The target is a bacterial DUF4186 domain-containing protein. Its site is mostly helical, with L31, P35 and E36 on one stretch and Q99 through R118 on another.

Target sequence: MSELDRLFQRLDASTFRRRFRLGSKERQYCLEKGPEVIDRHAADFIAQRLAAAEPRNDGKQTPMRGHPVFIAQHATATCCRGCLEKWHRIAAHQPLSAQQQRYIVTVIHAWLVKEMNR

Starting nanobody: QWQLVESGGGLVQAGGSLRLSCTASGRILIILFMGWYRQTAGNEREWVAYILGDGKIFYADSVKGRFTISRDNAKNTVYLQMNSLKPEDTAVYYCAALVIYEDSSGIVYSKFSWGQGTPVTVSS

Computed backbone of the complex, before any changes:
Amino acid sequence: MSELDRLFQRLDASTFRRRFRLGSKERQYCLEKGPEVIDRHAADFIAQRLAAAEPRNDGKQTPMRGHPVFIAQHATATCCRGCLEKWHRIAAHQPLSAQQQRYIVTVIHAWLVKEMNR
Amino acid sequence: QWQLVESGGGLVQAGGSLRLSCTASGRILIILFMGWYRQTAGNEREWVAYILGDGKIFYADSVKGRFTISRDNAKNTVYLQMNSLKPEDTAVYYCAALVIYEDSSGIVYSKFSWGQGTPVTVSS
Repeated sequence: MSELDRLFQRLDASTFRRRFRLGSKERQYCLEKGPEVIDRHAADFIAQRLAAAEPRNDGKQTPMRGHPVFIAQHATATCCRGCLEKWHRIAAHQPLSAQQQRYIVTVIHAWLVKEMNR
Repeated sequence: QWQLVESGGGLVQAGGSLRLSCTASGRILIILFMGWYRQTAGNEREWVAYILGDGKIFYADSVKGRFTISRDNAKNTVYLQMNSLKPEDTAVYYCAALVIYEDSSGIVYSKFSWGQGTPVTVSS
């Protein structure tokens, strides 16, 4: 069982995390843009909003709606530095490394692919 | 280390058929998606068809009913059967994949990669 499979098992056990779904509007956006654009957007959002050691908006770094990636971030607990520390063992108060940023994008993509398969 | 190897393009008359193939090889843990994009001169690459890891298939509206994507999981290979080809299908076709792999330190990554591109020309 992969590390990602174990993570998704933990997330599914959380009432809050398991409730997130892509709606028809977000599914259409993913189809219209395709996976490459979604990957670029996810990478950009993580670098711009979360990567700094002390990101702006203290615990509210990720919007609740407006992009399929934002929904995925809430569903996978990649939405703020506190969540990254609690769920992903990524220390707060340090910049995210390139490896950590790519890991976060990987988690986001894995959730989106699972949702698009529904 | 992994790579995409694609083949099958060429010149065909309108109404004809071509079959593209693309193999992902190397050290891969999970293939999240594989499929094809295409690009005409002066435009961005656009997706054409793809298969998600669990087998769900998507087609762009412009190719539905004419193109069929399939997968051989044992070979990590996807095929695009292109039937009833039209001049507007002329493009460079790129295999594309999003895969998860593990480096020598055990760190898990995803990577979105392209093949080199395969020209397809449909003459009227």

Numbering runs sequentially along each chain and follows no antibody scheme. Every structure here is computed and every binding outcome is inferred from those models, with nothing measured.

At the start, the binder's F33, Y37, Y50, F112 and W114 gather around target P35 and E36. CDR2 meets target L31, M116 and N117, while CDR3 reaches target Q99, R102, T106 and H109. Each candidate is compared with the parent sequence, the best design up to that point. All mutations are in the binder.

## Candidate 1

True or false: F33R with F112N would boost predicted affinity for the target. False; it falls sharply. F33 in CDR1 and F112 in CDR3 both rest against target P35, and F112 also covers target E36. The variant has no reliable modelled placement, plausibly because polar replacements cover a proline ring less well than aromatics do.

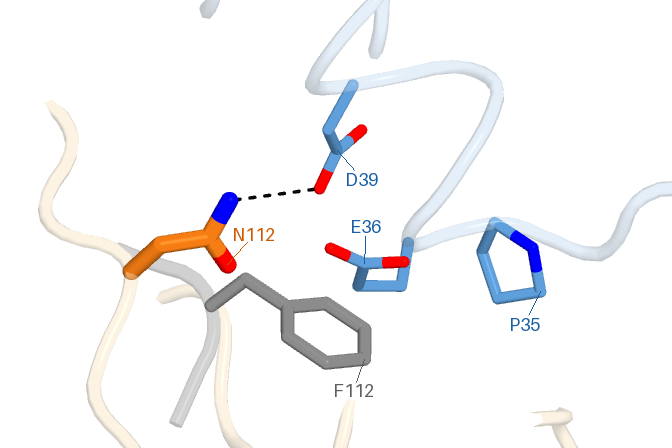
F112N beside target P35, E36 and D39, with the old side chain gray, the new one orange and target residues blue. Throughout, dashed lines are the polar contacts of just the one model drawn; some don't hold up in repeat predictions, and the text doesn't count them.

## Candidate 2

In which direction do Y109W and S110T shift predicted affinity? Steeply downward. In the parent's CDR3, Y109 hydrogen-bonds to target Q99, and S110 bonds to target R102 and T106 through both backbone and side chain. Tryptophan lacks tyrosine's hydroxyl and threonine adds a branch, but the variant's complex is too uncertain to show which matters.

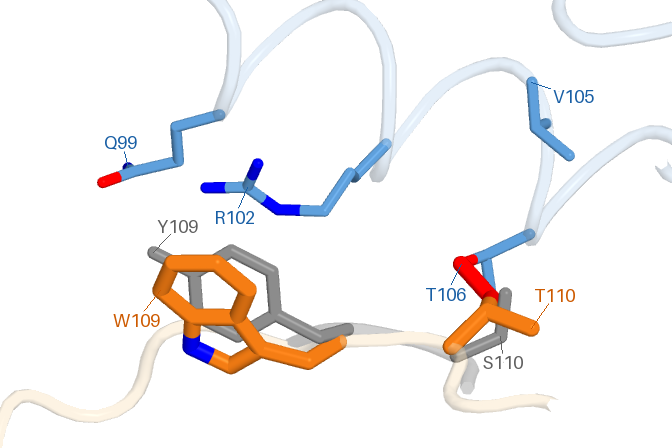
S110T and Y109W with target Q99, R102, V105 and T106.

## Candidate 3

Is the D54G and V108L variant expected to bind more tightly than the parent sequence? Yes, more tightly, and it becomes the new parent. CDR2 gives up the hydrogen bond from D54 to target N117, but the backbones of binder G55 and K56 now bond to that residue. Glycine may let the loop settle closer. In CDR3, position 108 merely trades a glancing contact with target Y103 for one with E3, though neither mutation is tested alone.

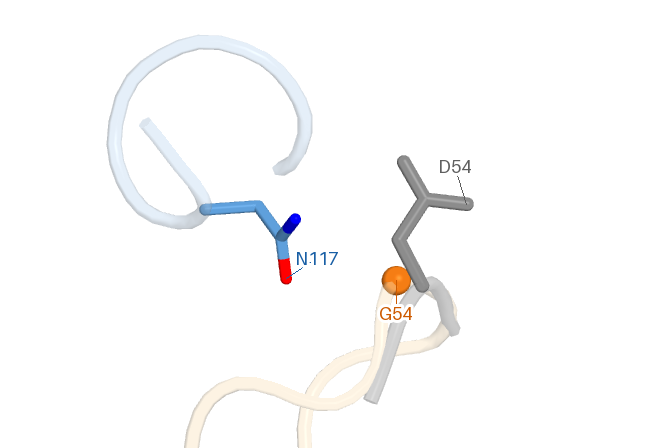
D54G beside target N117.

## Candidate 4

What effect do K56P and F58Y have on modelled affinity? It decreases. In CDR2, proline removes a positive charge near target R27, but also the hydrogen bonds from K56 to target N117 and R118. Y58 keeps target L31 and loses M116, while binder G55 loses its bond to N117. These losses probably outweigh any relief from repulsion.

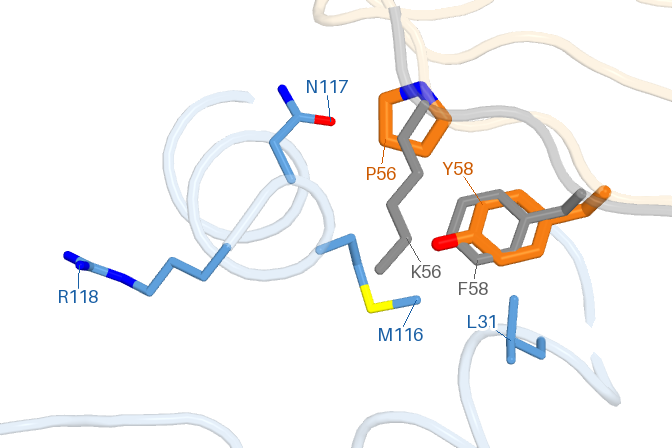
K56P and F58Y with target L31, M116, N117 and R118.

## Candidate 5

Assume G54D and S110L are introduced. Is binding predicted to drop? Yes, severely, and no dependable complex emerges. Aspartate reverses the earlier change beside target N117, and leucine cannot make serine's side-chain hydrogen bonds to target R102 and T106. The starting design docks with D54, which casts more suspicion on leucine, perhaps for its bulk.

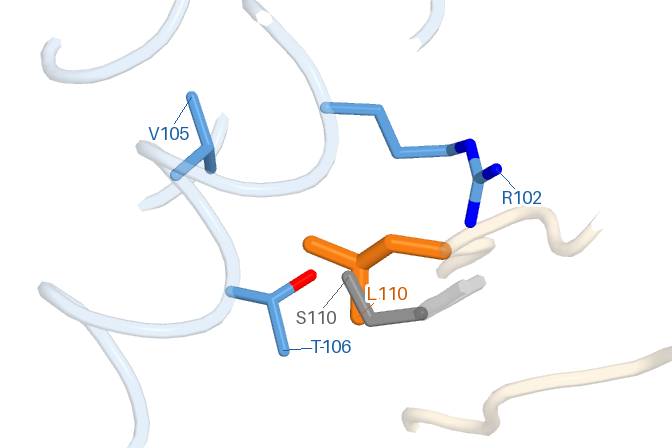
S110L with target R102, V105 and T106.

## Candidate 6

True or false: G53Y with G54A would raise computed affinity. False; it goes down. The large Y53 only grazes target V113 and N117. A54 sits against N117, but binder L52 loses its contact with V113. Side chains here may restrict a CDR2 turn that benefits from glycine's flexibility.

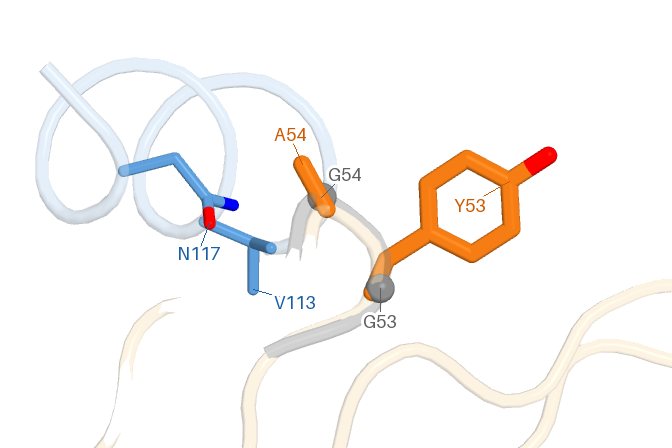
G53Y and G54A with target V113 and N117.

## Candidate 7

Which way do L52V and S110Y move affinity? Downward, with a large predicted drop. The parent's L52 spans target V113, M116 and N117, which a shorter valine may fail to reach. Tyrosine may crowd the space serine occupies beside target R102 and T106. Both ideas are tentative, since the variant cannot be placed with confidence.

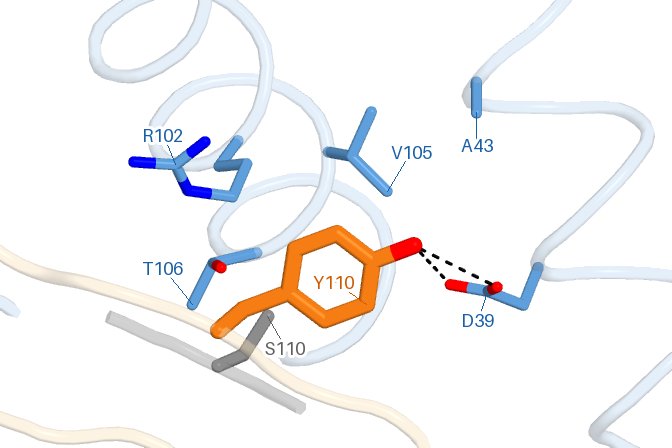
S110Y with target D39, A43, R102, V105 and T106.

## Candidate 8

Does the I30R and S110P variant bind more tightly than its parent? No, it is predicted to bind about as tightly, so the parent stays. In CDR1, R30 forms a salt bridge with target D5, where isoleucine has no lasting contact. P110 exchanges serine's hydrogen bonds for packing against target R102, V105, T106 and H109. Meanwhile binder L32 lets go of target A110, and binder Y109 of target Q99, so gains and losses may cancel.

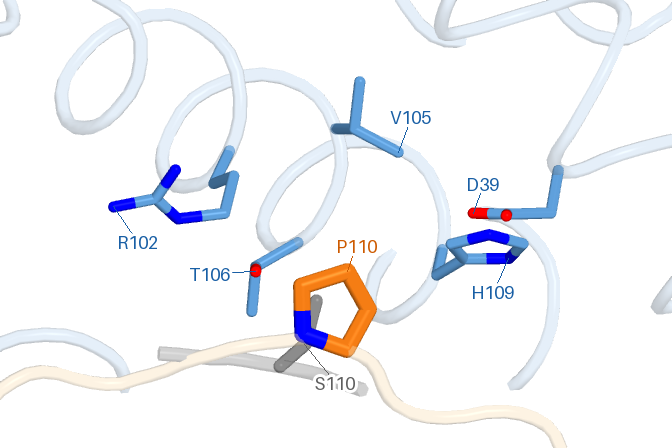
S110P with target D39, R102, V105, T106 and H109.

## Candidate 9

How do E102R and S110P affect predicted affinity? It increases greatly, and both are carried forward. P110 again replaces hydrogen bonds with packing, here on target T106 and H109. Binder Y50 moves from target P35 to bond with the L31 backbone, binder L98 picks up P35, and framework residues Y37 and W47 lose their hydrogen bonds to the target.

Binder position 102, in CDR3, makes no steady contact before or after. The contrast with candidate 8 suggests that its charge reversal helps, or that I30R carries a cost, but the contacts do not settle this.

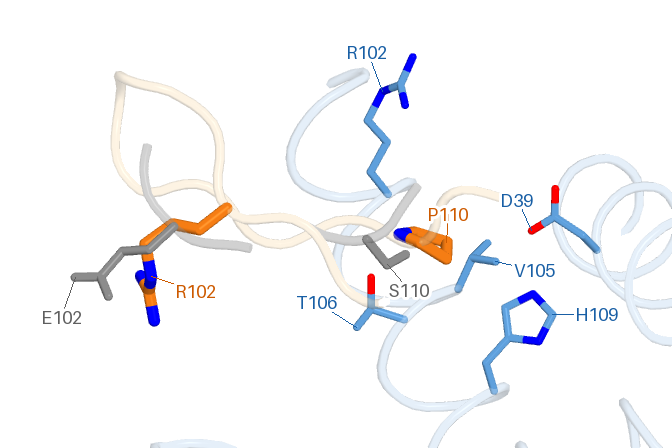
S110P and E102R with target D39, R102, V105, T106 and H109.

## Candidate 10

Suppose L52M and I100L are made. Is binding expected to weaken? Yes, by a wide margin. M52 keeps target N117 but trades M116 for V113, and binder G55 and K56 lose their backbone bonds to N117. In CDR3, I100 presses on target T106, whereas L100 only brushes T106 and L4. Shape seems to matter even among hydrophobic side chains.

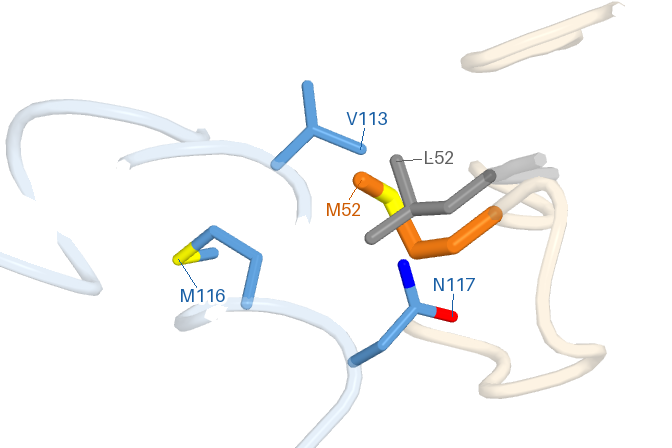
L52M with target V113, M116 and N117.

## Candidate 11

True or false: L32P with G55E would improve predicted affinity. False; it drops steeply, leaving no trustworthy binding arrangement. In the parent, L32 of CDR1 lies against target H109 and V113, and the G55 backbone bonds to target N117. Proline may distort CDR1, and glutamate may disturb the CDR2 turn.

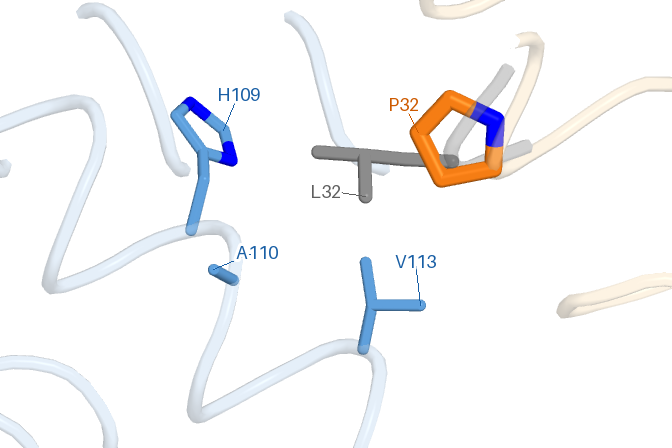
L32P with target H109, A110 and V113.

## Candidate 12

In which direction do Y50E and L52T push computed affinity? Far downward. The parent's Y50 rests on target L31 and bonds to its backbone, while L52 covers target M116 and N117. Smaller, polar replacements probably strip away this hydrophobic cover, although the variant's placement is too doubtful to confirm it.

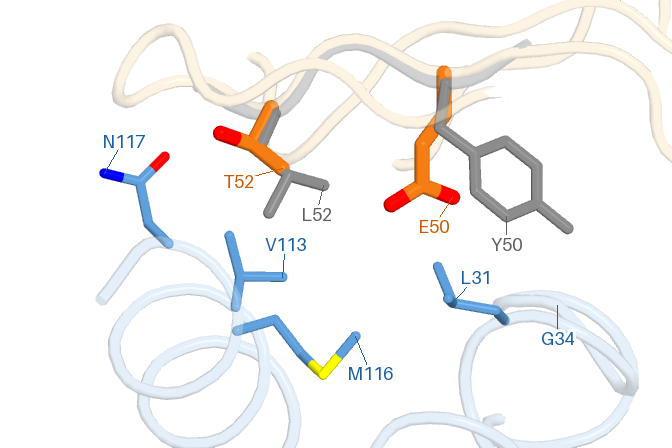
Y50E and L52T, overlaid on the parent's pose, with target L31, G34, V113, M116 and N117.

## Candidate 13

Is the I57T and Y101L variant predicted to hold the target more tightly than its parent does? Yes, and it becomes the parent sequence. Neither position, in CDR2 and CDR3 respectively, touches the target consistently before or after. However, binder D103 gains a hydrogen bond to target Q99 and a salt bridge with target R102, and binder L108 settles on target T106. Binder G54 loses a backbone bond to target N117. The benefit appears indirect, perhaps through a reshaped CDR3.

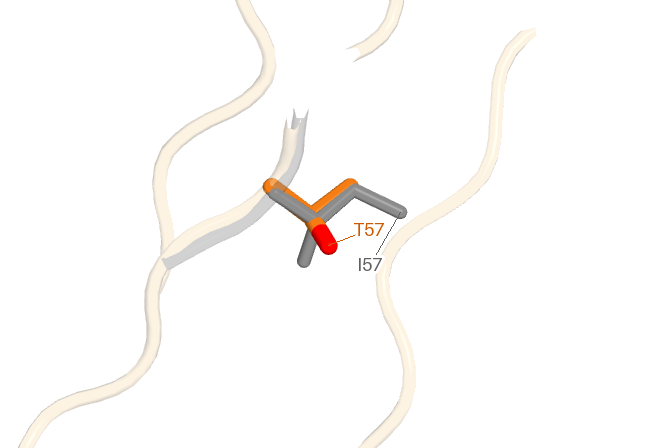
I57T, with no target residue near enough to be drawn.

## Candidate 14

What do G55K and F112W do to modelled affinity? They lower it. W112 keeps the packing on target P35 and E36 and adds a hydrogen bond to E36. K55, however, loses glycine's backbone bond to target N117. Binder L52 swaps its packing on N117 for a backbone bond, and binder Y50 loses its bond to target L31. The new bonds apparently fail to offset the disturbance in CDR2.

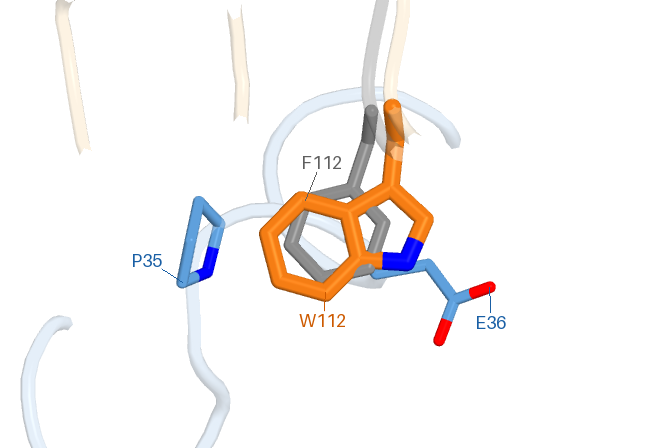
F112W with target P35 and E36.

## Candidate 15

Assume L32F and G54K are introduced. Is binding predicted to fall? Yes, sharply. F32 contacts target H109, A110 and V113 just as leucine does, and K54, like glycine, only skims target N117. Yet binder G55 and K56 both lose their backbone bonds to N117, a plausible cause that cannot be assigned to either mutation alone.

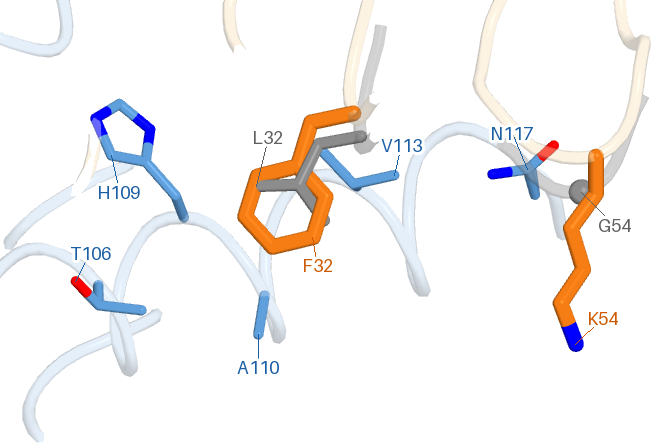
L32F and G54K with target T106, H109, A110, V113 and N117.

## What the predictions favor

Candidate 13 is the best design overall, with far stronger predicted binding than the start. It carries D54G, I57T, Y101L, E102R, V108L and S110P.

Final sequence: QWQLVESGGGLVQAGGSLRLSCTASGRILIILFMGWYRQTAGNEREWVAYILGGGKTFYADSVKGRFTISRDNAKNTVYLQMNSLKPEDTAVYYCAALVILRDSSGILYPKFSWGQGTPVTVSS

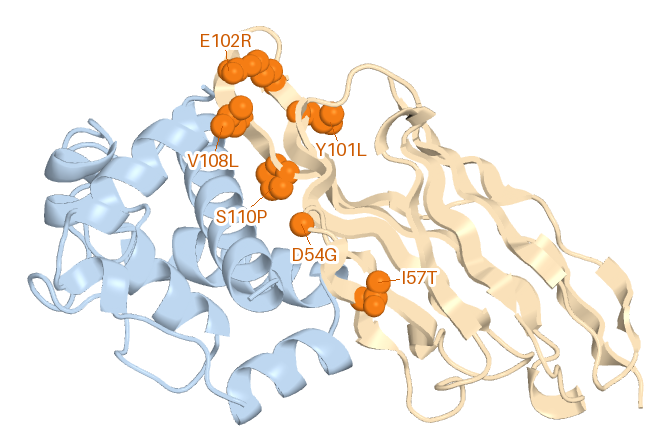
The final complex, with the target pale blue, the binder pale orange and side chains that differ from the start as orange spheres.

The predictions favor a hydrophobic centre. Binder aromatics F33 and F112 cover target P35, and binder Y50 and F58 cover target L31. Aliphatic side chains at binder positions 32, 52, 98 and 100 follow the target helix from T106 to N117, joined by a compact proline at 110.

Polar contacts secure the edges. Glycines at binder positions 53 to 55 appear to let the CDR2 backbone bond to target N117. In the final CDR3, complementary charges pair binder R102 with target E3, and binder D103 with target R102.

The models disfavor added side chains in the glycine turn, polar replacements in the hydrophobic centre, proline at binder position 32 or 56, substitutes for binder L52, and threonine, leucine or tyrosine at 110. Because every candidate pairs two mutations, each of these single-position preferences remains an inference.